# A nanobody against a nuclear transport factor 2 family protein

The surface this nanobody covers takes in two helical stretches of the target, the strands beside them and some connecting loops, with a mix of charged, polar and small nonpolar side chains. The target is a nuclear transport factor 2 family protein from Labrys.

Target sequence: MSHATANKAILENAYRRWNETRGDSVEELLDICAEEILWGSLAGGVKPLAFTAKAVGKSDVRNYFEGLLAAWSMNYYNVDYFVAEDDRVVVVGSTKWTNKQTGKACETPKTDIWRFRDGRAIEFFEYYDTAQILDAAKP

Starting nanobody: QVQLVESGGGLVQPRGSLRLSCAASGFSLSKKTASWYRQAPGKEREMVSTISRSGKYINYSDSVKGRFTISRDNAKNTVYLHMNSLKPEDTAVYYCNAGSIDRFPWGQGTQVTVSS

Modelled complex:
């Protein structure tokens, strides 16, 4: 099995679990991460999405998930397909989340880019419609 | 058997205080976001407060900010809602939840009634 194929398989399982558990599988995602992982999000920590600030290391990534799940409830996470080449895997799909405070939902296309080393994720960056997320977070 | 049991509600005068408790059994609350919701008659259930598993991230609805405080005691598998400066509009059945709101049935809740 190539490294790309193995890395893709890790993420196929992780994303299936993420959707099935509606976000309760955080520890499974953290287990994929290397200790020194670089974790980015397109919103970049802009309020009220402070938890999306650049994260360095698993401890920061854990904080990202704590902030996310405190403020938002996942309705679904759908993966359309994966693209895997060399040490990178791109995950393409869509996701819907409801803001707990406002009750508004955001449904957005989603692209996640992962980079692996020795079977562990060393880089992650997520892309989505930040305008829709920010609108759902406003009363 | 997974269960969340709310307690501590009652009848209280305006500007009074109450402390609600949510005791979890059959699972560990320490690995989950915990939340308080409330529902007044004829109204939709609305979020009151959330607290992340470590307690680092806390959110409040605008209607309760500055008056209510959420806290957790993971050793006791319990989440609390300290309610101060209560108003008649706080009258509702209060419910707790853990993790995703869609994954567990809601409990019976605890009634809070604010009257003078």
């Amino acid at each position: 099995m190539s490294h790309a194929t193995a890395n893709k398989a890790i993420l196929e399982n992780a994303y299936r679990r993420w959707n099935e558990t509606r976000g309760d599988s955080v520890e499974e995602l953290l287990d994929i991460c290397a200790e020194e992982i670089l974790w980015g999000s397109l919103a970049g920590g802009v309020k009220p999405l402070a938890f999306t600030a650049k994260a360095v290391g698993k401890s920061d990534v854990r904080n990202y998930f704590e902030g996310l799940l405190a403020a938002w409830s996942m309705n679904y996470y759908n993966v359309d397909y994966f693209v895997a080449e060399d040490d990178r895997v791109v995950v393409v799909g869509s996701t819907k989340w409801t803001n707990k405070q406002t009750g508004k939902a955001c449904e957005t296309p989603k692209t996640d880019i992962w980079r692996f080393r020795d079977g562990r994720a060393i880089e992650f960056f997520e892309y989505y419609d930040t305008a829709q997320i920010l609108d759902a977070a406003k009363p | 058997q997974v269960q969340l049991v709310e307690s501590g509600g009652g009848l209280v005068q305006p500007r009074g205080s109450l402390r609600l408790s949510c005791a979890a059994s059959g699972f560990s609350l320490s690995k989950k976001t915990a939340s308080w919701y409330r529902q007044a008659p004829g109204k939709e259930r609305e979020m009151v407060s959330t607290i992340s598993r470590s307690g680092k991230y806390i959110n409040y609805s605008d209607s309760v900010k500055g008056r209510f405080t959420i806290s957790r005691d993971n050793a006791k598998n319990t989440v609390y809602l300290h309610m101060n400066s209560l108003k008649p509009e706080d009258t509702a059945v209060y419910y707790c939840n853990a993790g995703s709101i869609d994954r567990f049935p809601w409990g019976q809740g605890t009634q809070v009634t604010v009257s003078s």

All structures and binding outcomes here are computational estimates, and none has been measured. Residues are numbered sequentially along each chain, without an antibody numbering scheme. Each step makes one substitution in the binder and is compared with the running best, initially the starting nanobody.

## The binding loops against the target's helices

Does changing tyrosine 57 to phenylalanine weaken or strengthen the binder's grip?

Result: It strengthens the predicted grip, and this variant becomes the running best. In CDR2, either ring rests against the target's Asn63, Glu66 and Gly67. The contacts do not explain the gain, though the tyrosine hydroxyl may be a polar group with no useful partner.

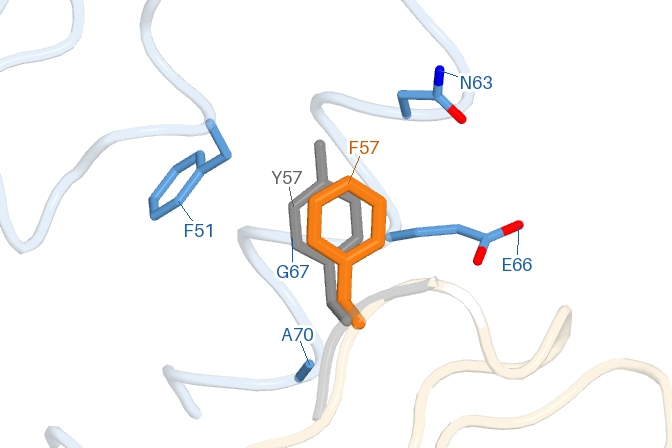
Tyrosine 57 to phenylalanine near the target's Asn63, Glu66 and Gly67, with the old side chain gray, the new one orange and target residues blue. The close-ups each come from a single predicted structure, whose polar contacts are dashed; the discussion ignores those that don't recur across predictions.

Is binding diminished in the glycine 99 to leucine variant?

Result: Yes, predicted binding is diminished. The CDR3 glycine only grazes the target's Asp24 and Lys100, whereas leucine presses against Asp24. A greasy side chain is a poor partner for a carboxylate, and the loop may also need glycine's flexibility.

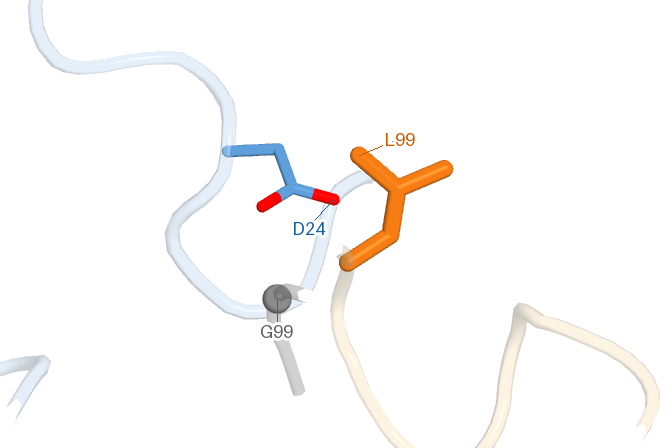
Glycine 99 to leucine, with the target's Asp24.

If we swap threonine 33 to leucine, does the binder hold on any differently?

Result: Yes, its modelled hold is far weaker. Both residues contact the target's Leu69 and Ala70 from CDR1, but the binder's Arg103 now loses its packing against the target's Arg22. The bulkier leucine may nudge the binder out of position.

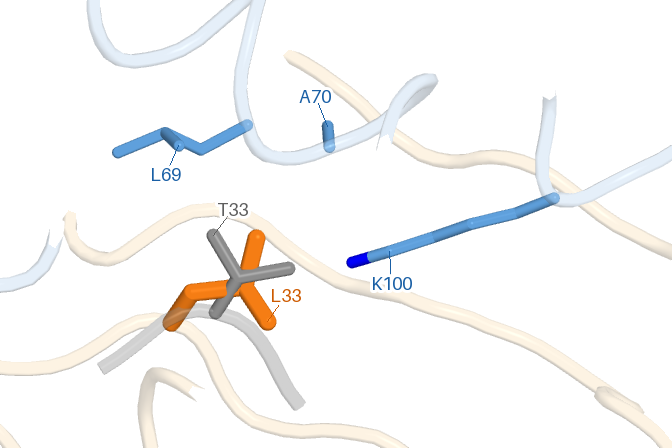
Threonine 33 to leucine, with the target's Leu69, Ala70 and Lys100.

After changing asparagine 59 to lysine, how does the binder compare with the running best?

Result: It is predicted to bind far worse. The CDR2 asparagine hydrogen-bonds to the backbone of the target's Ala70, while the lysine variant has no reliable placement on the target. A long, positively charged side chain may be hard to accommodate here.

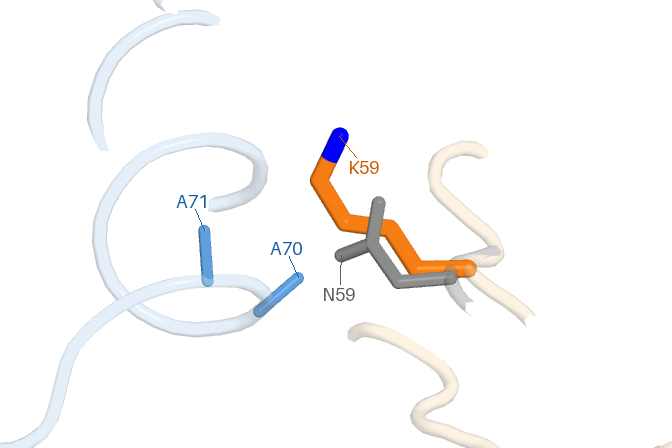
Asparagine 59 to lysine, with the target's Ala70 and Ala71.

How would changing serine 52 to arginine affect engagement with the target?

Result: It greatly weakens predicted engagement. This CDR2 serine nestles against the target's Glu66 and hydrogen-bonds to it. Arginine could in principle pair with a glutamate, but no convincing binding arrangement emerges, suggesting a lack of room.

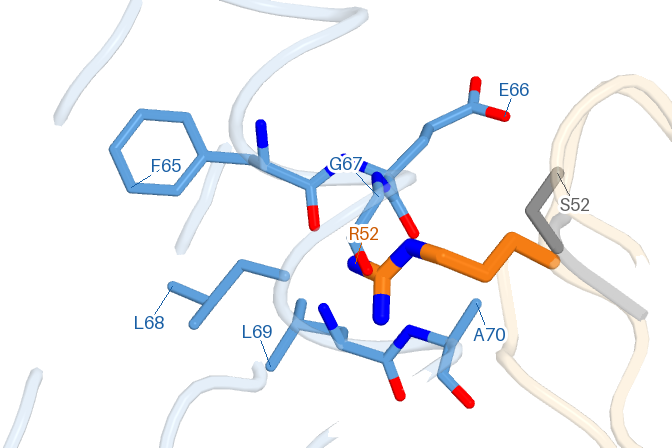
Serine 52 to arginine, overlaid on the earlier design's pose, with the target's Phe65 through Ala70.

Does changing arginine 53 to lysine loosen or tighten the grip?

Result: Neither; the predicted grip is essentially unchanged, and the running best stays. Either CDR2 residue forms a salt bridge with the target's Glu27, touches Glu66 and lies near the like-charged Arg62. Elsewhere, the binder's Asp102 gains a hydrogen bond to the target's Asn75, while the binder's Arg103 loses one to the backbone of the target's Glu20.

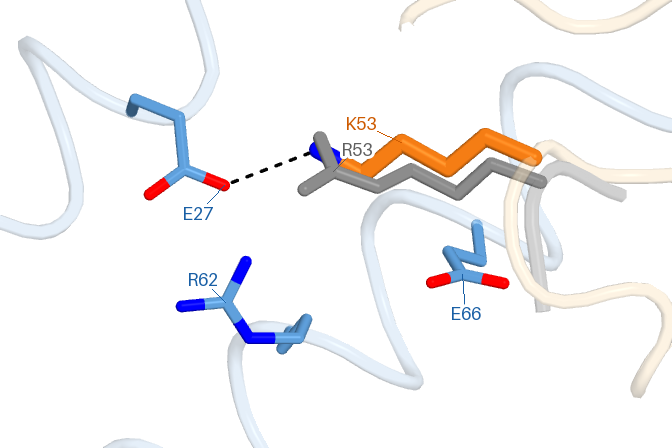
Arginine 53 to lysine, with the target's Glu27, Arg62 and Glu66.

Is binding reduced in the lysine 56 to histidine variant?

Result: Yes, computed binding falls. In the running best, this CDR2 lysine lies against the target's Asn63 and hydrogen-bonds to it. Histidine keeps no consistent contact, probably because it is shorter and less flexible.

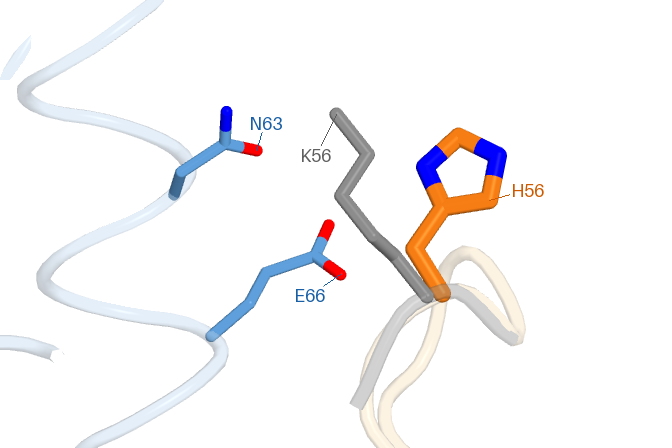
Lysine 56 to histidine, with the target's Asn63 and Glu66.

## CDR3 between the target's Arg22 loop and strands

If we swap arginine 103 to phenylalanine, does the hold change?

Result: Yes, the binder is predicted to lose some hold. Arginine forms a salt bridge with the target's Asp24, hydrogen-bonds to the Glu20 backbone and lies along Thr21 and Arg22. Phenylalanine keeps only the Arg22 contact. A new hydrogen bond from the binder's Asp102 to the target's Asn75 apparently cannot make up for the lost polar interactions.

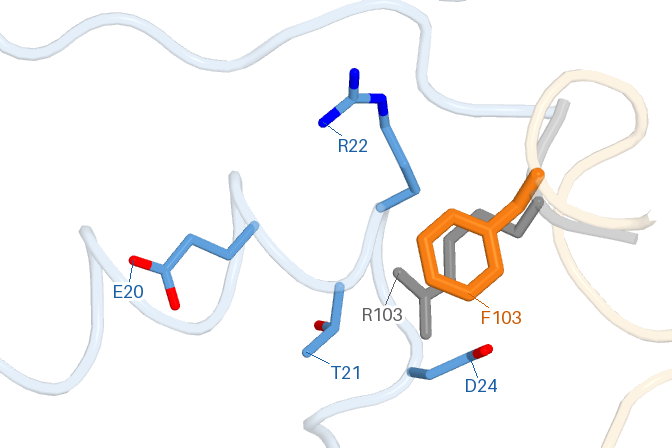
Arginine 103 to phenylalanine, with the target's Glu20, Thr21, Arg22 and Asp24.

Following serine 100 to asparagine, how does the binder compare with the running best?

Result: It is predicted to bind better, and the substitution is kept. Serine touches the target's Arg22 and hydrogen-bonds to Ser73 and the Met74 backbone. Asparagine preserves all this and adds a hydrogen bond to the Arg22 backbone. Its longer amide side chain seems suited to bridging the target's loop and strand.

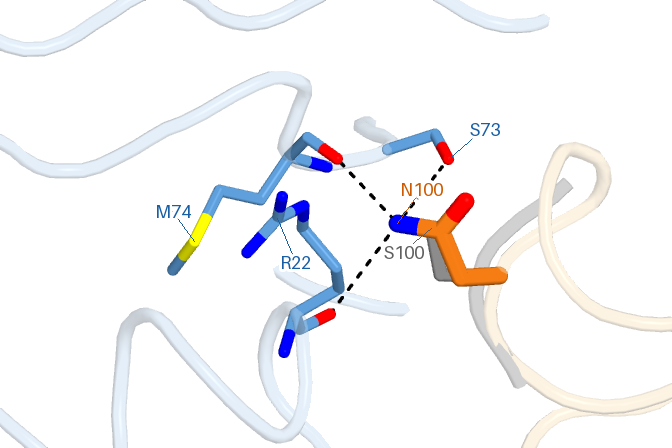
Serine 100 to asparagine, with the target's Arg22, Ser73 and Met74.

How would changing aspartate 102 to leucine alter engagement?

Result: It strengthens modelled engagement, and the substitution joins the running best. Aspartate by now only brushes the target's Asn75, whereas leucine settles against Ser73 and Asn75. The binder's Tyr37 and Gly99 gain hydrogen bonds to the target's Lys100. The binder's Asn100 gives up its packing against the target's Arg22 and trades its Ser73 hydrogen bond for close contact. Replacing an underused charge with nonpolar surface may help the whole loop seat itself.

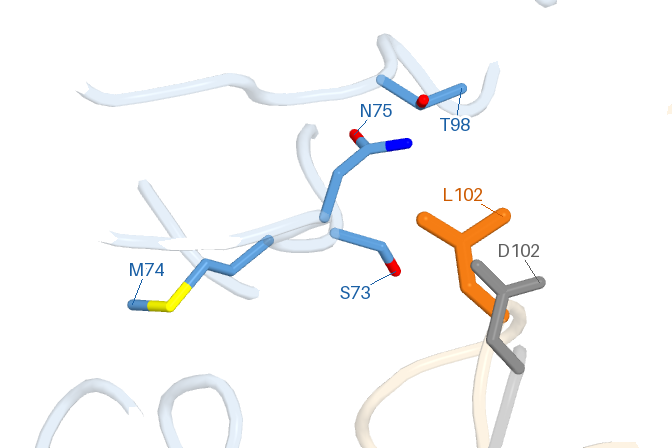
Aspartate 102 to leucine, with the target's Ser73, Met74, Asn75 and Thr98.

## CDR1 near the target's Lys100

Does changing threonine 33 to aspartate weaken or strengthen the grip?

Result: Neither; the predicted grip is about the same, so threonine stays. Aspartate still contacts the target's Leu69 and Ala70 and adds a salt bridge with Lys100. Possibly offsetting this, the binder's Arg53, Asn59 and Tyr60 lose their respective contacts with the target's Glu66, Ala70 and Gln101. Set beside the leucine variant, this suggests that compactness matters more here than greasiness.

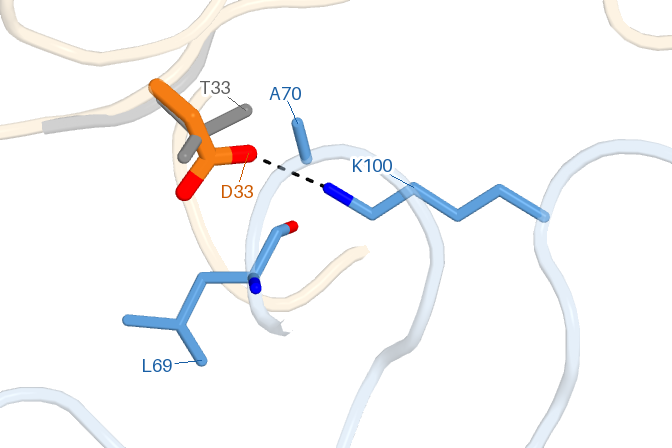
Threonine 33 to aspartate, with the target's Leu69, Ala70 and Lys100.

Is binding diminished in the serine 35 to arginine variant?

Result: Yes, predicted binding drops sharply. Serine sits just within reach of the target's Lys100. With arginine, the binder adopts a different pose, in which the new side chain forms a salt bridge with the target's Asp80. Its bulk and positive charge probably do not fit beside that lysine.

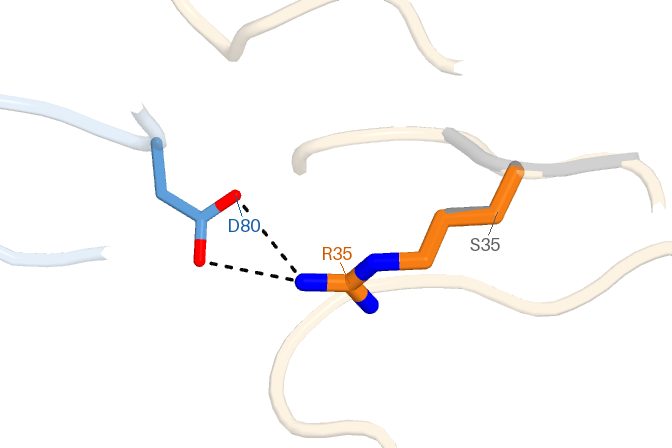
Serine 35 to arginine, with the old binder overlaid on the new pose and the target's Asp80 shown.

## CDR2 along the target's Glu66 helix

If we swap arginine 53 to glutamine, does the binder hold on differently?

Result: Not really; the modelled hold is much as before, and arginine stays. Glutamine makes only glancing contact with the target's Glu27, Arg62 and Glu66. Removing the charge ends both the salt bridge to Glu27 and the repulsion from Arg62, which may roughly cancel.

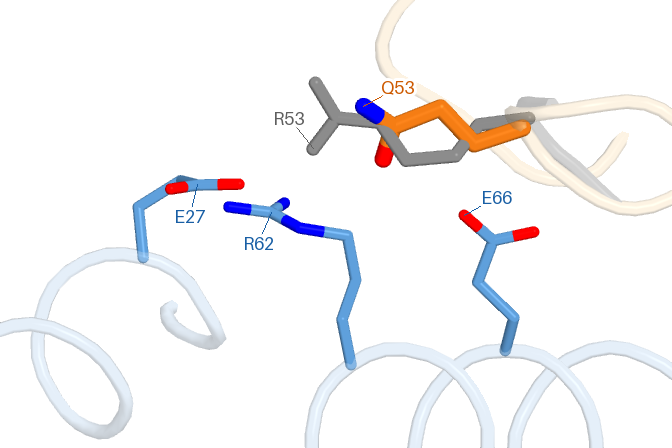
Arginine 53 to glutamine, with the target's Glu27, Arg62 and Glu66.

After changing phenylalanine 57 to leucine, how does the binder compare with the running best?

Result: It is expected to bind far worse. The ring lies across the target's Asn63, Glu66 and Gly67, while the leucine variant cannot be placed with confidence. Glycine leaves a flat patch on a helix, which a ring probably covers better than a branched chain.

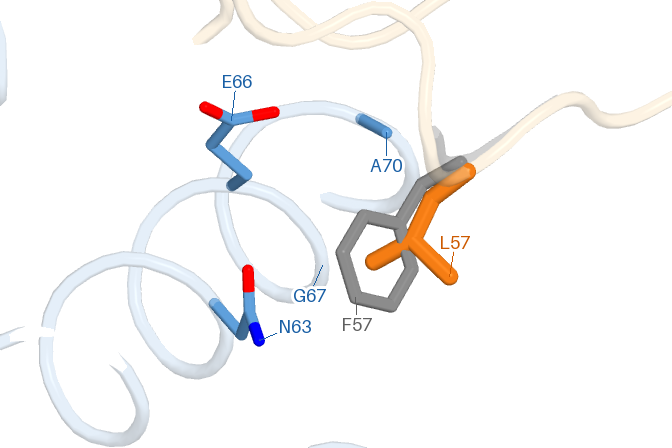
Phenylalanine 57 to leucine, overlaid on the earlier design's pose, with the target's Asn63, Glu66, Gly67 and Ala70.

How would changing phenylalanine 57 to arginine affect engagement?

Result: It severely weakens predicted engagement. The ring's contact with the helix gives way to an uncertain pose, despite the nearby negative charge of the target's Glu66. Only tyrosine and phenylalanine have supported this interface, which points to a need for an aromatic ring.

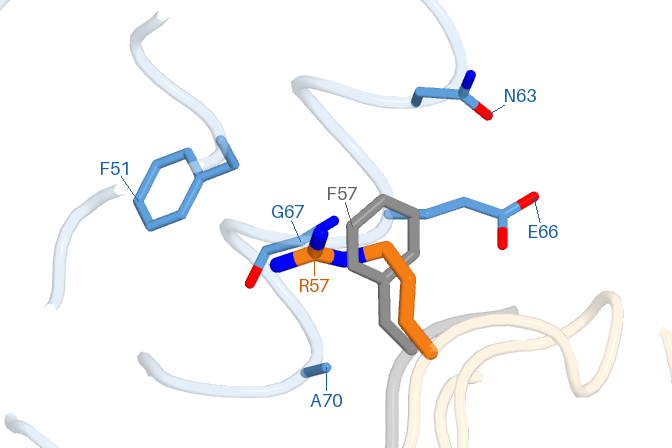
Phenylalanine 57 to arginine, overlaid on the earlier design's pose, with the target's Phe51, Asn63, Glu66, Gly67 and Ala70.

Does changing serine 54 to tyrosine loosen or tighten the grip?

Result: It loosens the computed grip. Serine hydrogen-bonds to the target's Glu66 through its backbone and side chain, whereas tyrosine merely leans on Arg62 and Glu66. The binder's Arg53 is no longer close to the target's Arg62, but the lost hydrogen bonds seem to outweigh that relief.

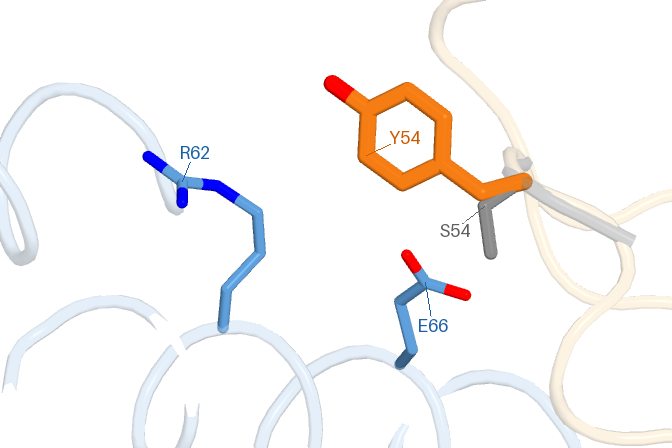
Serine 54 to tyrosine, with the target's Arg62 and Glu66.

Is binding reduced in the asparagine 59 to leucine variant?

Result: No, predicted binding is about the same, and the running best stands. Leucine exchanges the hydrogen bond to the target's Ala70 backbone for contact with Ala71. That bond thus looks replaceable, so lysine's trouble here more likely comes from its length or charge.

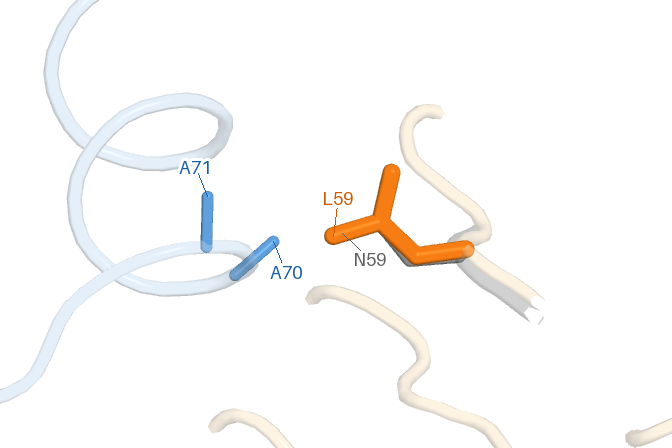
Asparagine 59 to leucine, with the target's Ala70 and Ala71.

## The whole interface

The best design combines tyrosine 57 to phenylalanine, serine 100 to asparagine and aspartate 102 to leucine. It is predicted to bind far better than the starting nanobody, with a confidently modelled interface.

Final nanobody: QVQLVESGGGLVQPRGSLRLSCAASGFSLSKKTASWYRQAPGKEREMVSTISRSGKFINYSDSVKGRFTISRDNAKNTVYLHMNSLKPEDTAVYYCNAGNILRFPWGQGTQVTVSS

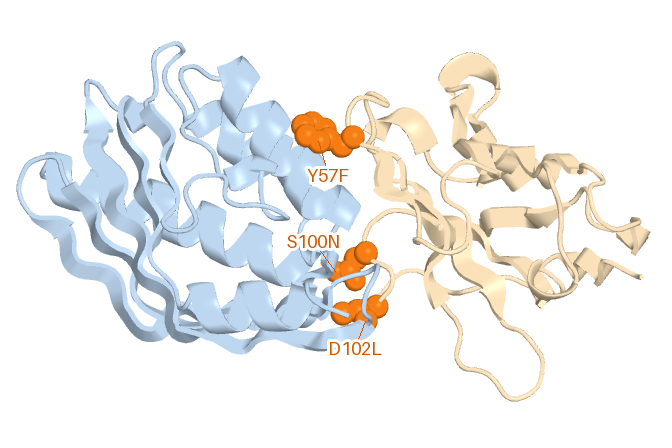
The final complex, with the target pale blue, the binder pale orange and the side chains that differ from the start as orange spheres.

Along the target's helix from Asn63 to Ala70, the predictions favor an aromatic ring at binder position 57, preferably phenylalanine, small hydrogen-bonding residues at 52 and 54 for the target's Glu66, and lysine at 56 to reach its Asn63. Binder position 33 suits a compact side chain. There is more freedom at 53, which accepts arginine, lysine or glutamine, and at 59, which accepts asparagine or leucine.

In CDR3, they favor glycine at 99, asparagine at 100 to bond with the target's Arg22 and Met74 backbones, leucine at 102 against its strand, and arginine at 103 beside its Glu20 to Arg22 stretch.

They argue against bulky replacements at binder positions 33, 35, 52, 54 and 99, lysine at 59, and giving up the ring at 57. On this surface, close fit and well-placed hydrogen bonds appear to count for more than an added salt bridge.